# Fitting a nanobody to an EF-hand protein

The surface this nanobody covers is a patch of nonpolar side chains bordered by charged ones, formed by helices, a loop and the end of the target chain. The target is an EF-hand domain-containing protein from Chytridiomycetes.

Target sequence: MTIDKAKLLSSYAVFDSHPNGMLSLAEIDKALIHIAPDVAKDKPAIMRAYKASDKHGRQGAKKADGFISKDEFEGFVENLVKYDKIYKMFQGMDKDGDKRVNFTEFEAGRKKLGLTDGNARADFDEIDKNGGGFILFDEFCAYLTQF

Starting nanobody: QVQLVESGGGLVQAGGSLRLSCAASGRTSEIAATGWFRQAPGKEREIVGAIRWRDGRTYYADSVRGRVTISRDYAQNTVYLQMNSLKPEDTAVYYCAASNIGVFGVEDGEESFDYWGQGTQVTVSS

Modelled complex:
Amino acid sequence: MTIDKAKLLSSYAVFDSHPNGMLSLAEIDKALIHIAPDVAKDKPAIMRAYKASDKHGRQGAKKADGFISKDEFEGFVENLVKYDKIYKMFQGMDKDGDKRVNFTEFEAGRKKLGLTDGNARADFDEIDKNGGGFILFDEFCAYLTQF
Amino acid sequence: QVQLVESGGGLVQAGGSLRLSCAASGRTSEIAATGWFRQAPGKEREIVGAIRWRDGRTYYADSVRGRVTISRDYAQNTVYLQMNSLKPEDTAVYYCAASNIGVFGVEDGEESFDYWGQGTQVTVSS
């Protein structure tokens, strides 16, 4: 299940179906159904990539305009590939499909993530910032993309 | 956008040691993890180990555990693979790879890595 980044980057015209140089979330969803249907179903990854890319590169007091410009498109595709990879890992751990990962699921799945050295409880608690006993997708992304 | 170049390969006698280097250039701020892979003649490419840049956590495959150490140099954007007690079965082309997320699993080895070097040959003579 490998996203073809080059295909996505070359497909801007398919995304911008009302060719105004500005992509709405609806245009993104529609294009992905056609170009990369496996990615299209991963709505949390799409949403996170959309939000991250709409903010990037903007200066100061300028607010996000709710669209992805042509200049932001490469960044969006890079974020989409990254967050879709993470989302698929998250789904693999979320055995009961409740869109959150408890400690038992995390402990069982951490081998696949290469996190077998160290303390599973400590790793879980670091990700679960609010102490709710569950890891949400956005918390998982924040933990995995720290540098 | 990220380029990786391996160096340090060569011929070494069994029982010897060798250090490989993986120098990164380009948008290196996107690198969250660096891994080492190897491919012996006629075999599938396999992970050797990996390091997470954020905290230096490492993973090592069982076949090399105890004989290799992976380390990083932030100033040089370089990751090292120190190999000791080398065996003829360690003969392979060694590749470094980089990922923009801070995890890597045995089952998801190559799929977790987005950027790949050209490889460097290591030959261990008996």
């Amino acid at each position: 299940m490998t996203i073809d980044k080059a295909k996505l980057l070359s497909s801007y015209a398919v995304f911008d179906s009302h060719p105004n140089g500005m992509l709405s979330l609806a245009e993104i969803d529609k294009a992905l159904i056609h170009i990369a249907p496996d990615v299209a179903k991963d709505k949390p990854a799409i949403m996170r990539a959309y939000k991250a890319s709409d903010k990037h590169g903007r200066q100061g007091a300028k607010k996000a305009d709710g669209f992805i410009s042509k200049d932001e498109f490469e960044g969006f595709v890079e974020n989409l590939v990254k967050y879709d990879k993470i989302y698929k890992m998250f789904q693999g751990m979320d055995k009961d499909g409740d869109k959150r990962v408890n400690f038992t699921e995390f402990e069982a799945g951490r081998k696949k993530l290469g996190l077998t050295d160290g303390n599973a409880r400590a790793d879980f608690d670091e990700i679960d910032k609010n102490g709710g006993g569950f890891i949400l997708f956005d918390e998982f992304c924040a933990y995995l993309t720290q540098f | 956008q990220v380029q990786l170049v391996e160096s340090g390969g060569g011929l070494v006698q069994a029982g010897g040691s060798l250090r490989l280097s993986c120098a990164a250039s380009g948008r290196t701020s996107e690198i969250a993890a660096t891994g080492w892979f190897r491919q012996a003649p006629g075999k599938e490419r396999e992970i050797v180990g990996a390091i997470r840049w954020r905290d230096g956590r490492t993973y090592y495959a069982d076949s090399v555990r105890g004989r290799v150490t992976i380390s990083r140099d932030y100033a040089q954007n370089t990751v090292y693979l120190q190999m000791n007690s080398l065996k003829p079965e360690d003969t392979a082309v060694y590749y470094c790879a980089a990922s923009n997320i801070g995890v890597f699993g045995v089952e998801d080895g190559e799929e977790s890595f987005d950027y790949w070097g050209q490889g460097t040959q290591v030959t261990v003579s008996s």

Residues are numbered sequentially along each chain, not by an antibody scheme. All structures here are computer models, and every effect on binding is predicted from them rather than measured. Each mutant is made from the running best, initially the starting nanobody, and compared with it.

## R57W

In the binder's CDR2, R57 forms salt bridges with target D117 and D123 but lies near the like-charged R110. What happens with tryptophan here?

The mutant is expected to be a far weaker binder and is dropped. It cannot be placed reliably on the target. Pairing with the aspartates probably matters more than relieving the repulsion.

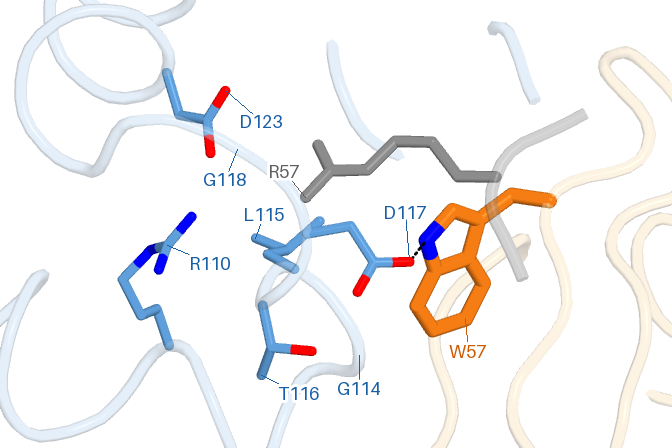
R57W, with the old side chain in gray, the new one in orange, and target residues including R110, D117 and D123 in blue. Dashes in these pictures mark polar contacts in a single prediction; only those that persist from model to model count as bonds in the text.

## D114S

Binder D114, in CDR3, makes a salt bridge with target K85. Can a neutral serine stand in?

Predicted binding is about the same, so the running best stays. Serine finds no lasting partner, and contacts shift elsewhere. The salt bridge may contribute little, as is common for ion pairs exposed to water.

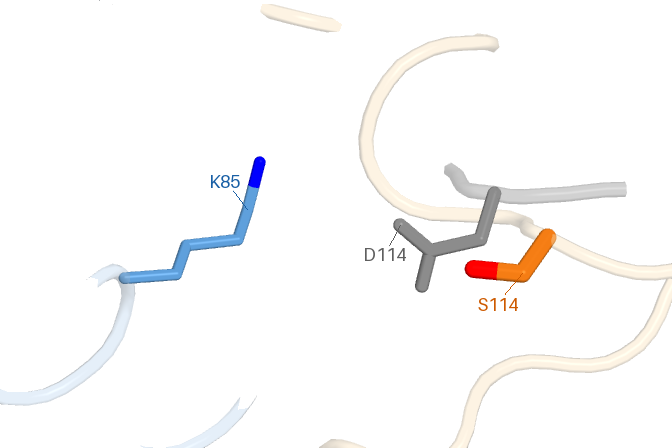
D114S beside target K85.

## Y115K

CDR3 residue Y115 only grazes target K5. How does a lysine fare there?

Neither a stronger nor a weaker binder is expected, and tyrosine stays. The replacement puts like charges close together, but flexible lysines can presumably accommodate each other.

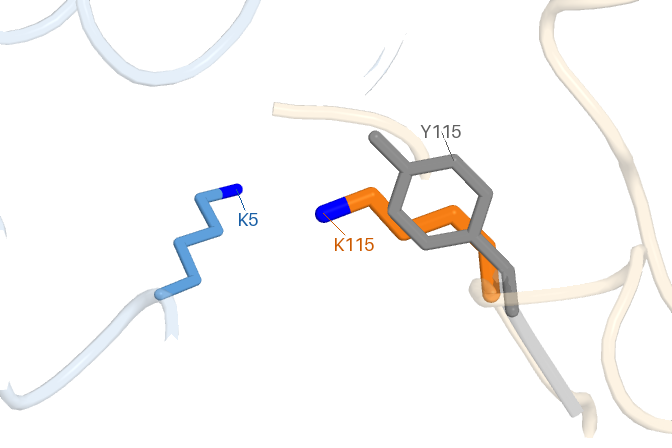
Y115K beside target K5.

## D114Y

What if binder D114, the partner of target K85, becomes a bulky tyrosine?

This mutant is expected to bind about as well as the running best and is not adopted. The ring rests against target V81, while binder E111 gains a backbone hydrogen bond with K85. These may offset whatever the salt bridge supplies.

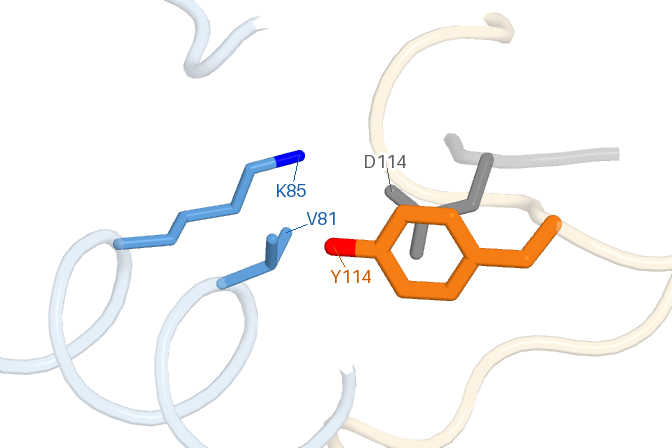
D114Y with target V81 and K85.

## A32T

In CDR1, A32 lies against the target's terminal F147. What does threonine do in its place?

A weaker binder is expected, so alanine remains. The model settles on no dependable arrangement. Threonine's hydroxyl, or its branching close to the backbone, may suit this aromatic neighbor poorly.

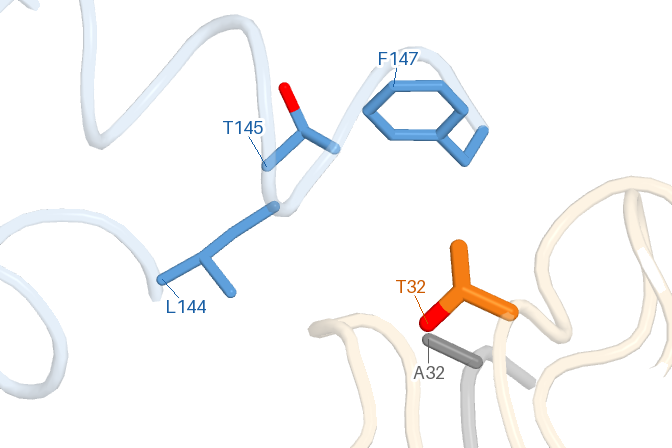
A32T with target L144, T145 and F147.

## D114G

Glycine removes the side chain through which binder D114 pairs with target K85. Does that change binding?

The prediction is essentially unchanged, as is the running best. Glycine makes no persistent target contact. With serine and tyrosine also tolerated, this salt bridge appears dispensable.

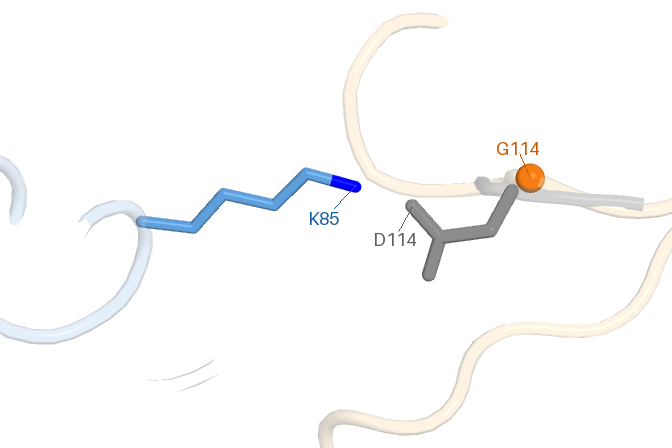
D114G beside target K85.

## G102Q

G102 in CDR3 shares a backbone-to-backbone hydrogen bond with target L144. What follows from giving it a glutamine side chain?

The mutant is expected to be a comparable binder and is not carried forward. Glutamine keeps that bond, touches L144 and hydrogen-bonds to the backbone of target Y143 and Q146. Binder R54 loses its hydrogen bond to Q146, so gains and losses may cancel.

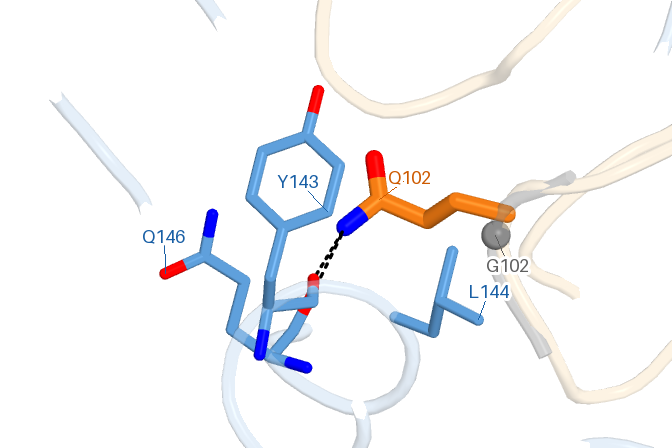
G102Q with target Y143, L144 and Q146.

## R52K

CDR2 residue R52 hydrogen-bonds to target Y143. Is lysine, also positive, equivalent?

Lysine is expected to make a weaker binder, and arginine stays. The bond to Y143 survives, so the contacts do not explain the loss. Arginine's longer reach and flat guanidinium group may fit better.

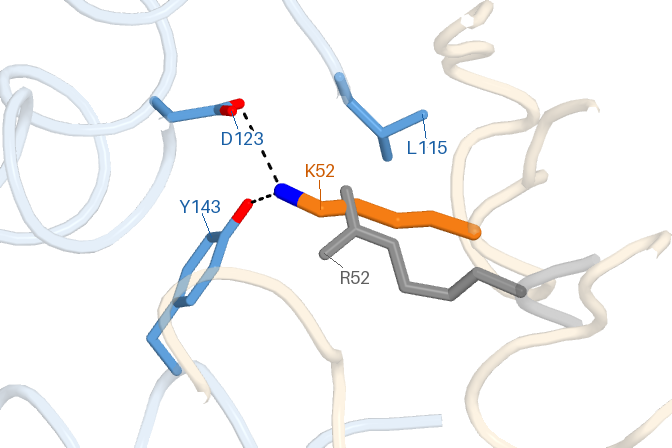
R52K with target L115, D123 and Y143.

## A32D

What happens when binder A32, against target F147, becomes aspartate?

This mutant is expected to be a weaker binder and is set aside. Its placement is uncertain, but holding a charge beside a nonpolar ring is plausibly costly. Like threonine, aspartate brings polarity to a hydrophobic contact.

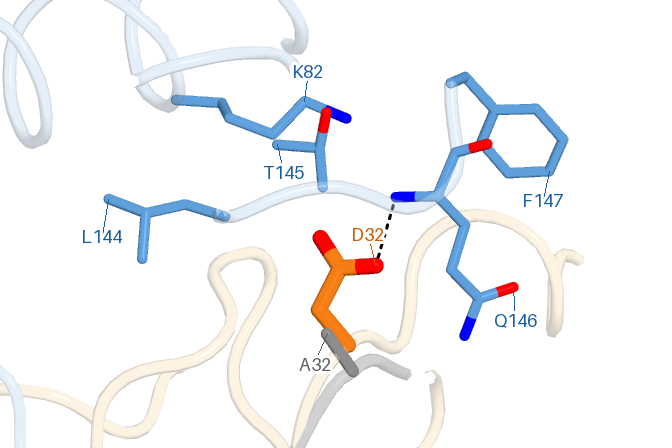
A32D with target K82 and L144 through F147.

## R54Y

R54 in CDR2 pairs with target E126, hydrogen-bonds to Q146 and lies along Y143, Q146 and F147. How does tyrosine compare?

Expected binding is about level, leaving the running best in place. Tyrosine retains contact with Q146 and F147 without the salt bridge or hydrogen bond. Packing may be what matters here, though new contacts from binder R57 and F104 could also compensate.

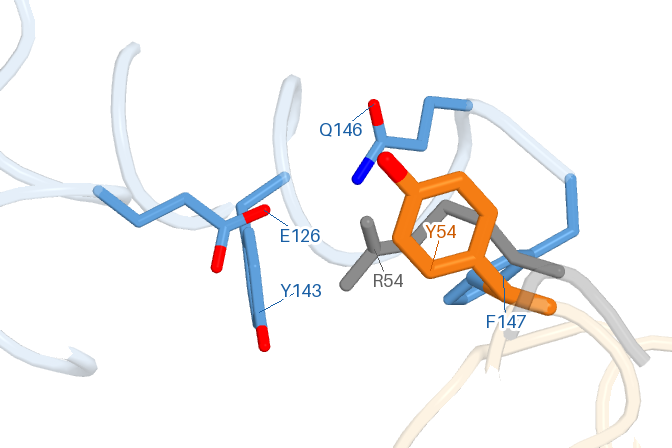
R54Y with target E126, Y143, Q146 and F147.

## R52G

Binder R52 reaches target Y143 with a hydrogen bond. What if it becomes glycine?

A far weaker binder is expected, and the replacement is discarded. No trustworthy complex emerges. Together with the lysine result, this suggests that arginine's particular shape matters, and glycine may also loosen CDR2.

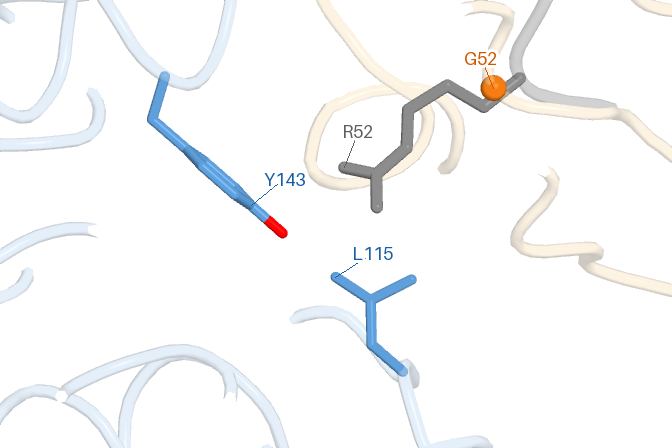
R52G with target L115 and Y143.

## A33V

CDR1 residue A33 has no consistent contact with the target. Does valine make a difference?

The mutant is expected to be a stronger binder and becomes the running best. Valine makes no lasting target contact either. Elsewhere, binder R57 hydrogen-bonds to the backbone of target L115, binder R65 pairs with target D117, and binder F104 meets target G114. The effect seems indirect, perhaps through firmer packing beneath the binding loops.

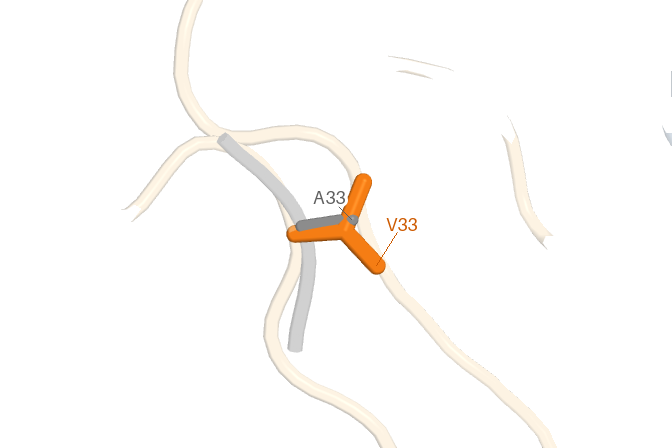
A33V, with no target residue near enough to be drawn.

## I101D

In CDR3, I101 nestles among target K82, K85, I86 and L144. How does aspartate fare in this mix of positive and nonpolar residues?

It is expected to give a far weaker binder, so isoleucine stays. The model cannot place the mutant with confidence. The lysines probably offer their hydrocarbon stems here, forming a greasy pocket with I86 and L144 where a charge is costly to bury.

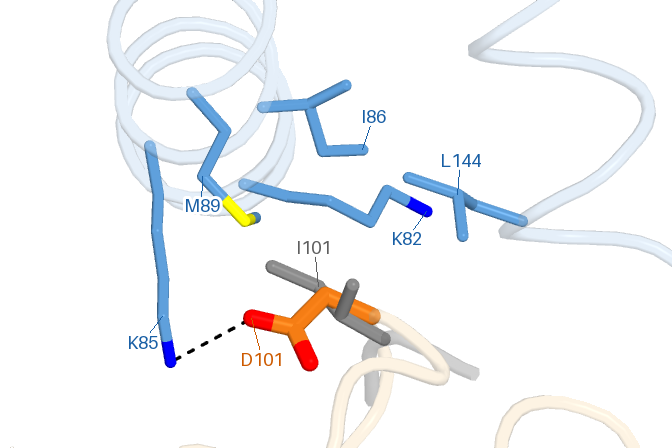
I101D with target K82, K85, I86, M89 and L144.

## F104W

CDR3 residue F104 touches target G114 and bonds backbone to backbone with target L113. What does a larger ring do?

The tryptophan mutant is expected to be a weaker binder and is not kept. It preserves those contacts and also reaches target L115, but binder R57 loses its bond to the L115 backbone and binder R65 loses its salt bridge with target D117. The added bulk may disturb how its neighbors meet this loop.

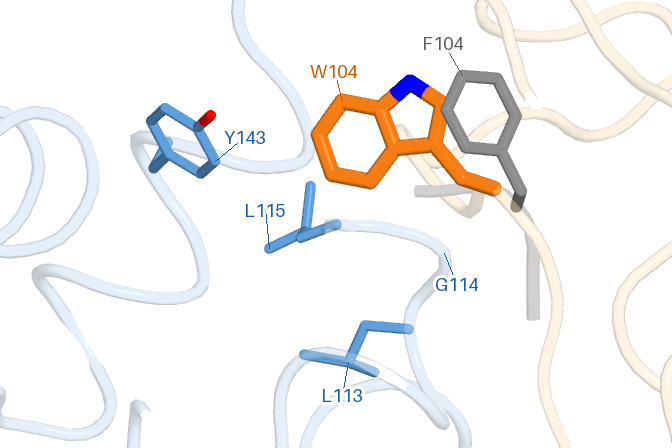
F104W with target L113, G114, L115 and Y143.

## S112F

In the running best, CDR3 residue S112 just brushes target K85. What comes of a phenylalanine here?

A stronger binder is expected, and S112F joins A33V in the running best. The ring settles against target M89, and binder R54 gains contact with target Y143. Covering methionine's nonpolar side chain, a good partner for aromatic rings, is the likely benefit.

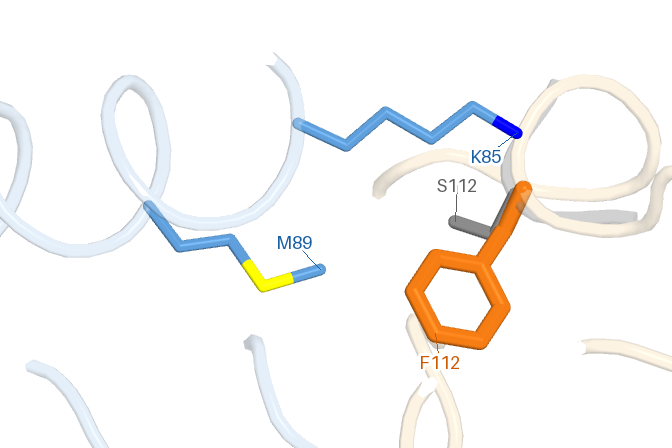
S112F with target K85 and M89.

## A32L

Binder A32, initially against target F147, has no stable target contact in the running best. How does leucine do?

This mutant is expected to be a stronger binder, and the replacement is carried forward. Leucine reaches target T145 and F147. Binder R54 shifts from target Y143 to F147, and binder E107 gains a backbone bond with target K112. Unlike threonine and aspartate, leucine adds purely nonpolar reach, which may explain the contrast, although those replacements are made in the starting nanobody.

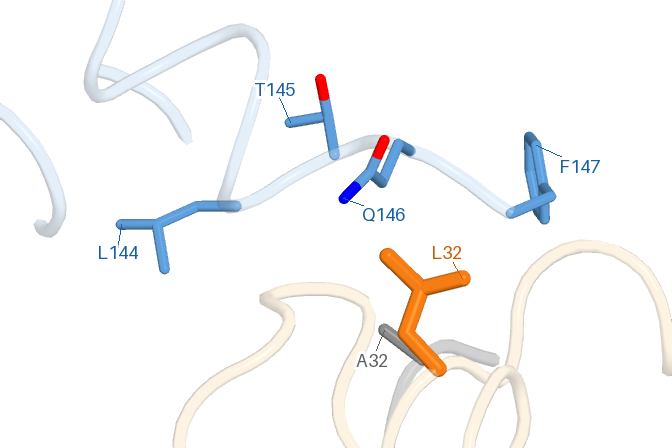
A32L with target L144, T145, Q146 and F147.

## G102P

Binder G102 holds target L144 through a backbone hydrogen bond. What is the effect of a rigid proline?

The result is expected to be a far weaker binder, so glycine remains. Proline touches target L144 and F147, but the hydrogen bond disappears. Binder L32 also loses target T145, and binder R54 loses target E126 and Q146. Since glutamine is tolerated, the likely cause is proline's missing backbone NH and restricted geometry.

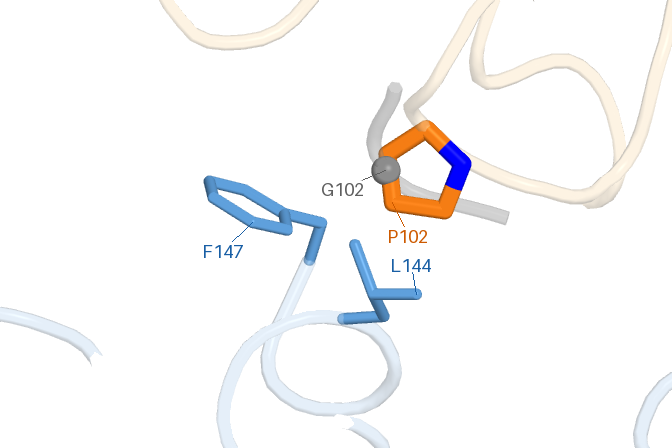
G102P with target L144 and F147.

## A32L, A33V and S112F together

The overall best design carries these three replacements. It is expected to be a far stronger binder than the starting nanobody, and its interface is modelled with confidence.

Final sequence: QVQLVESGGGLVQAGGSLRLSCAASGRTSEILVTGWFRQAPGKEREIVGAIRWRDGRTYYADSVRGRVTISRDYAQNTVYLQMNSLKPEDTAVYYCAASNIGVFGVEDGEEFFDYWGQGTQVTVSS

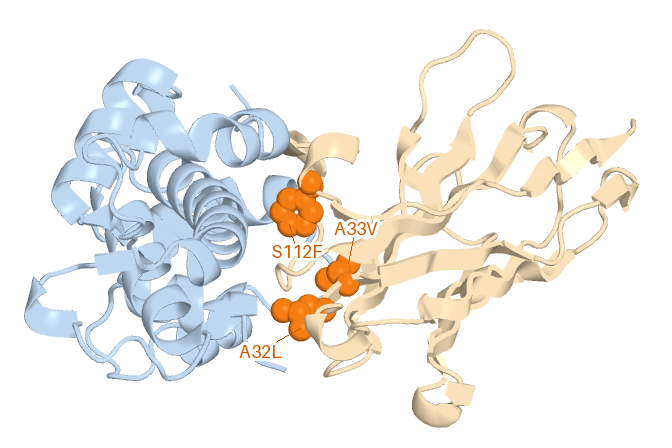
The final complex, with the target in pale blue, the binder in pale orange and the side chains that differ from the start as orange spheres.

## What this target wants

The predictions favor a nonpolar center supplied by CDR3, with binder I101 among target K82, K85, I86 and L144, and an aromatic ring at binder position 112 against target M89. Binder V103 also sits in this center, though no mutant tests it. Position 102 appears to need a backbone NH for target L144, and phenylalanine suits position 104 better than tryptophan.

In CDR1, they favor leucine at 32, reaching target T145 and F147, and valine at 33 as likely indirect support. In CDR2, they favor arginines at 52 and 57, facing target Y143 and D123 respectively. Binder positions 54, 114 and 115 tolerate the replacements tried without predicted gain.

The changes to avoid in the binder, by these predictions, are a negative charge at 101, short polar side chains at 32, proline at 102, extra bulk at 104, and giving up the arginine at 52 or 57.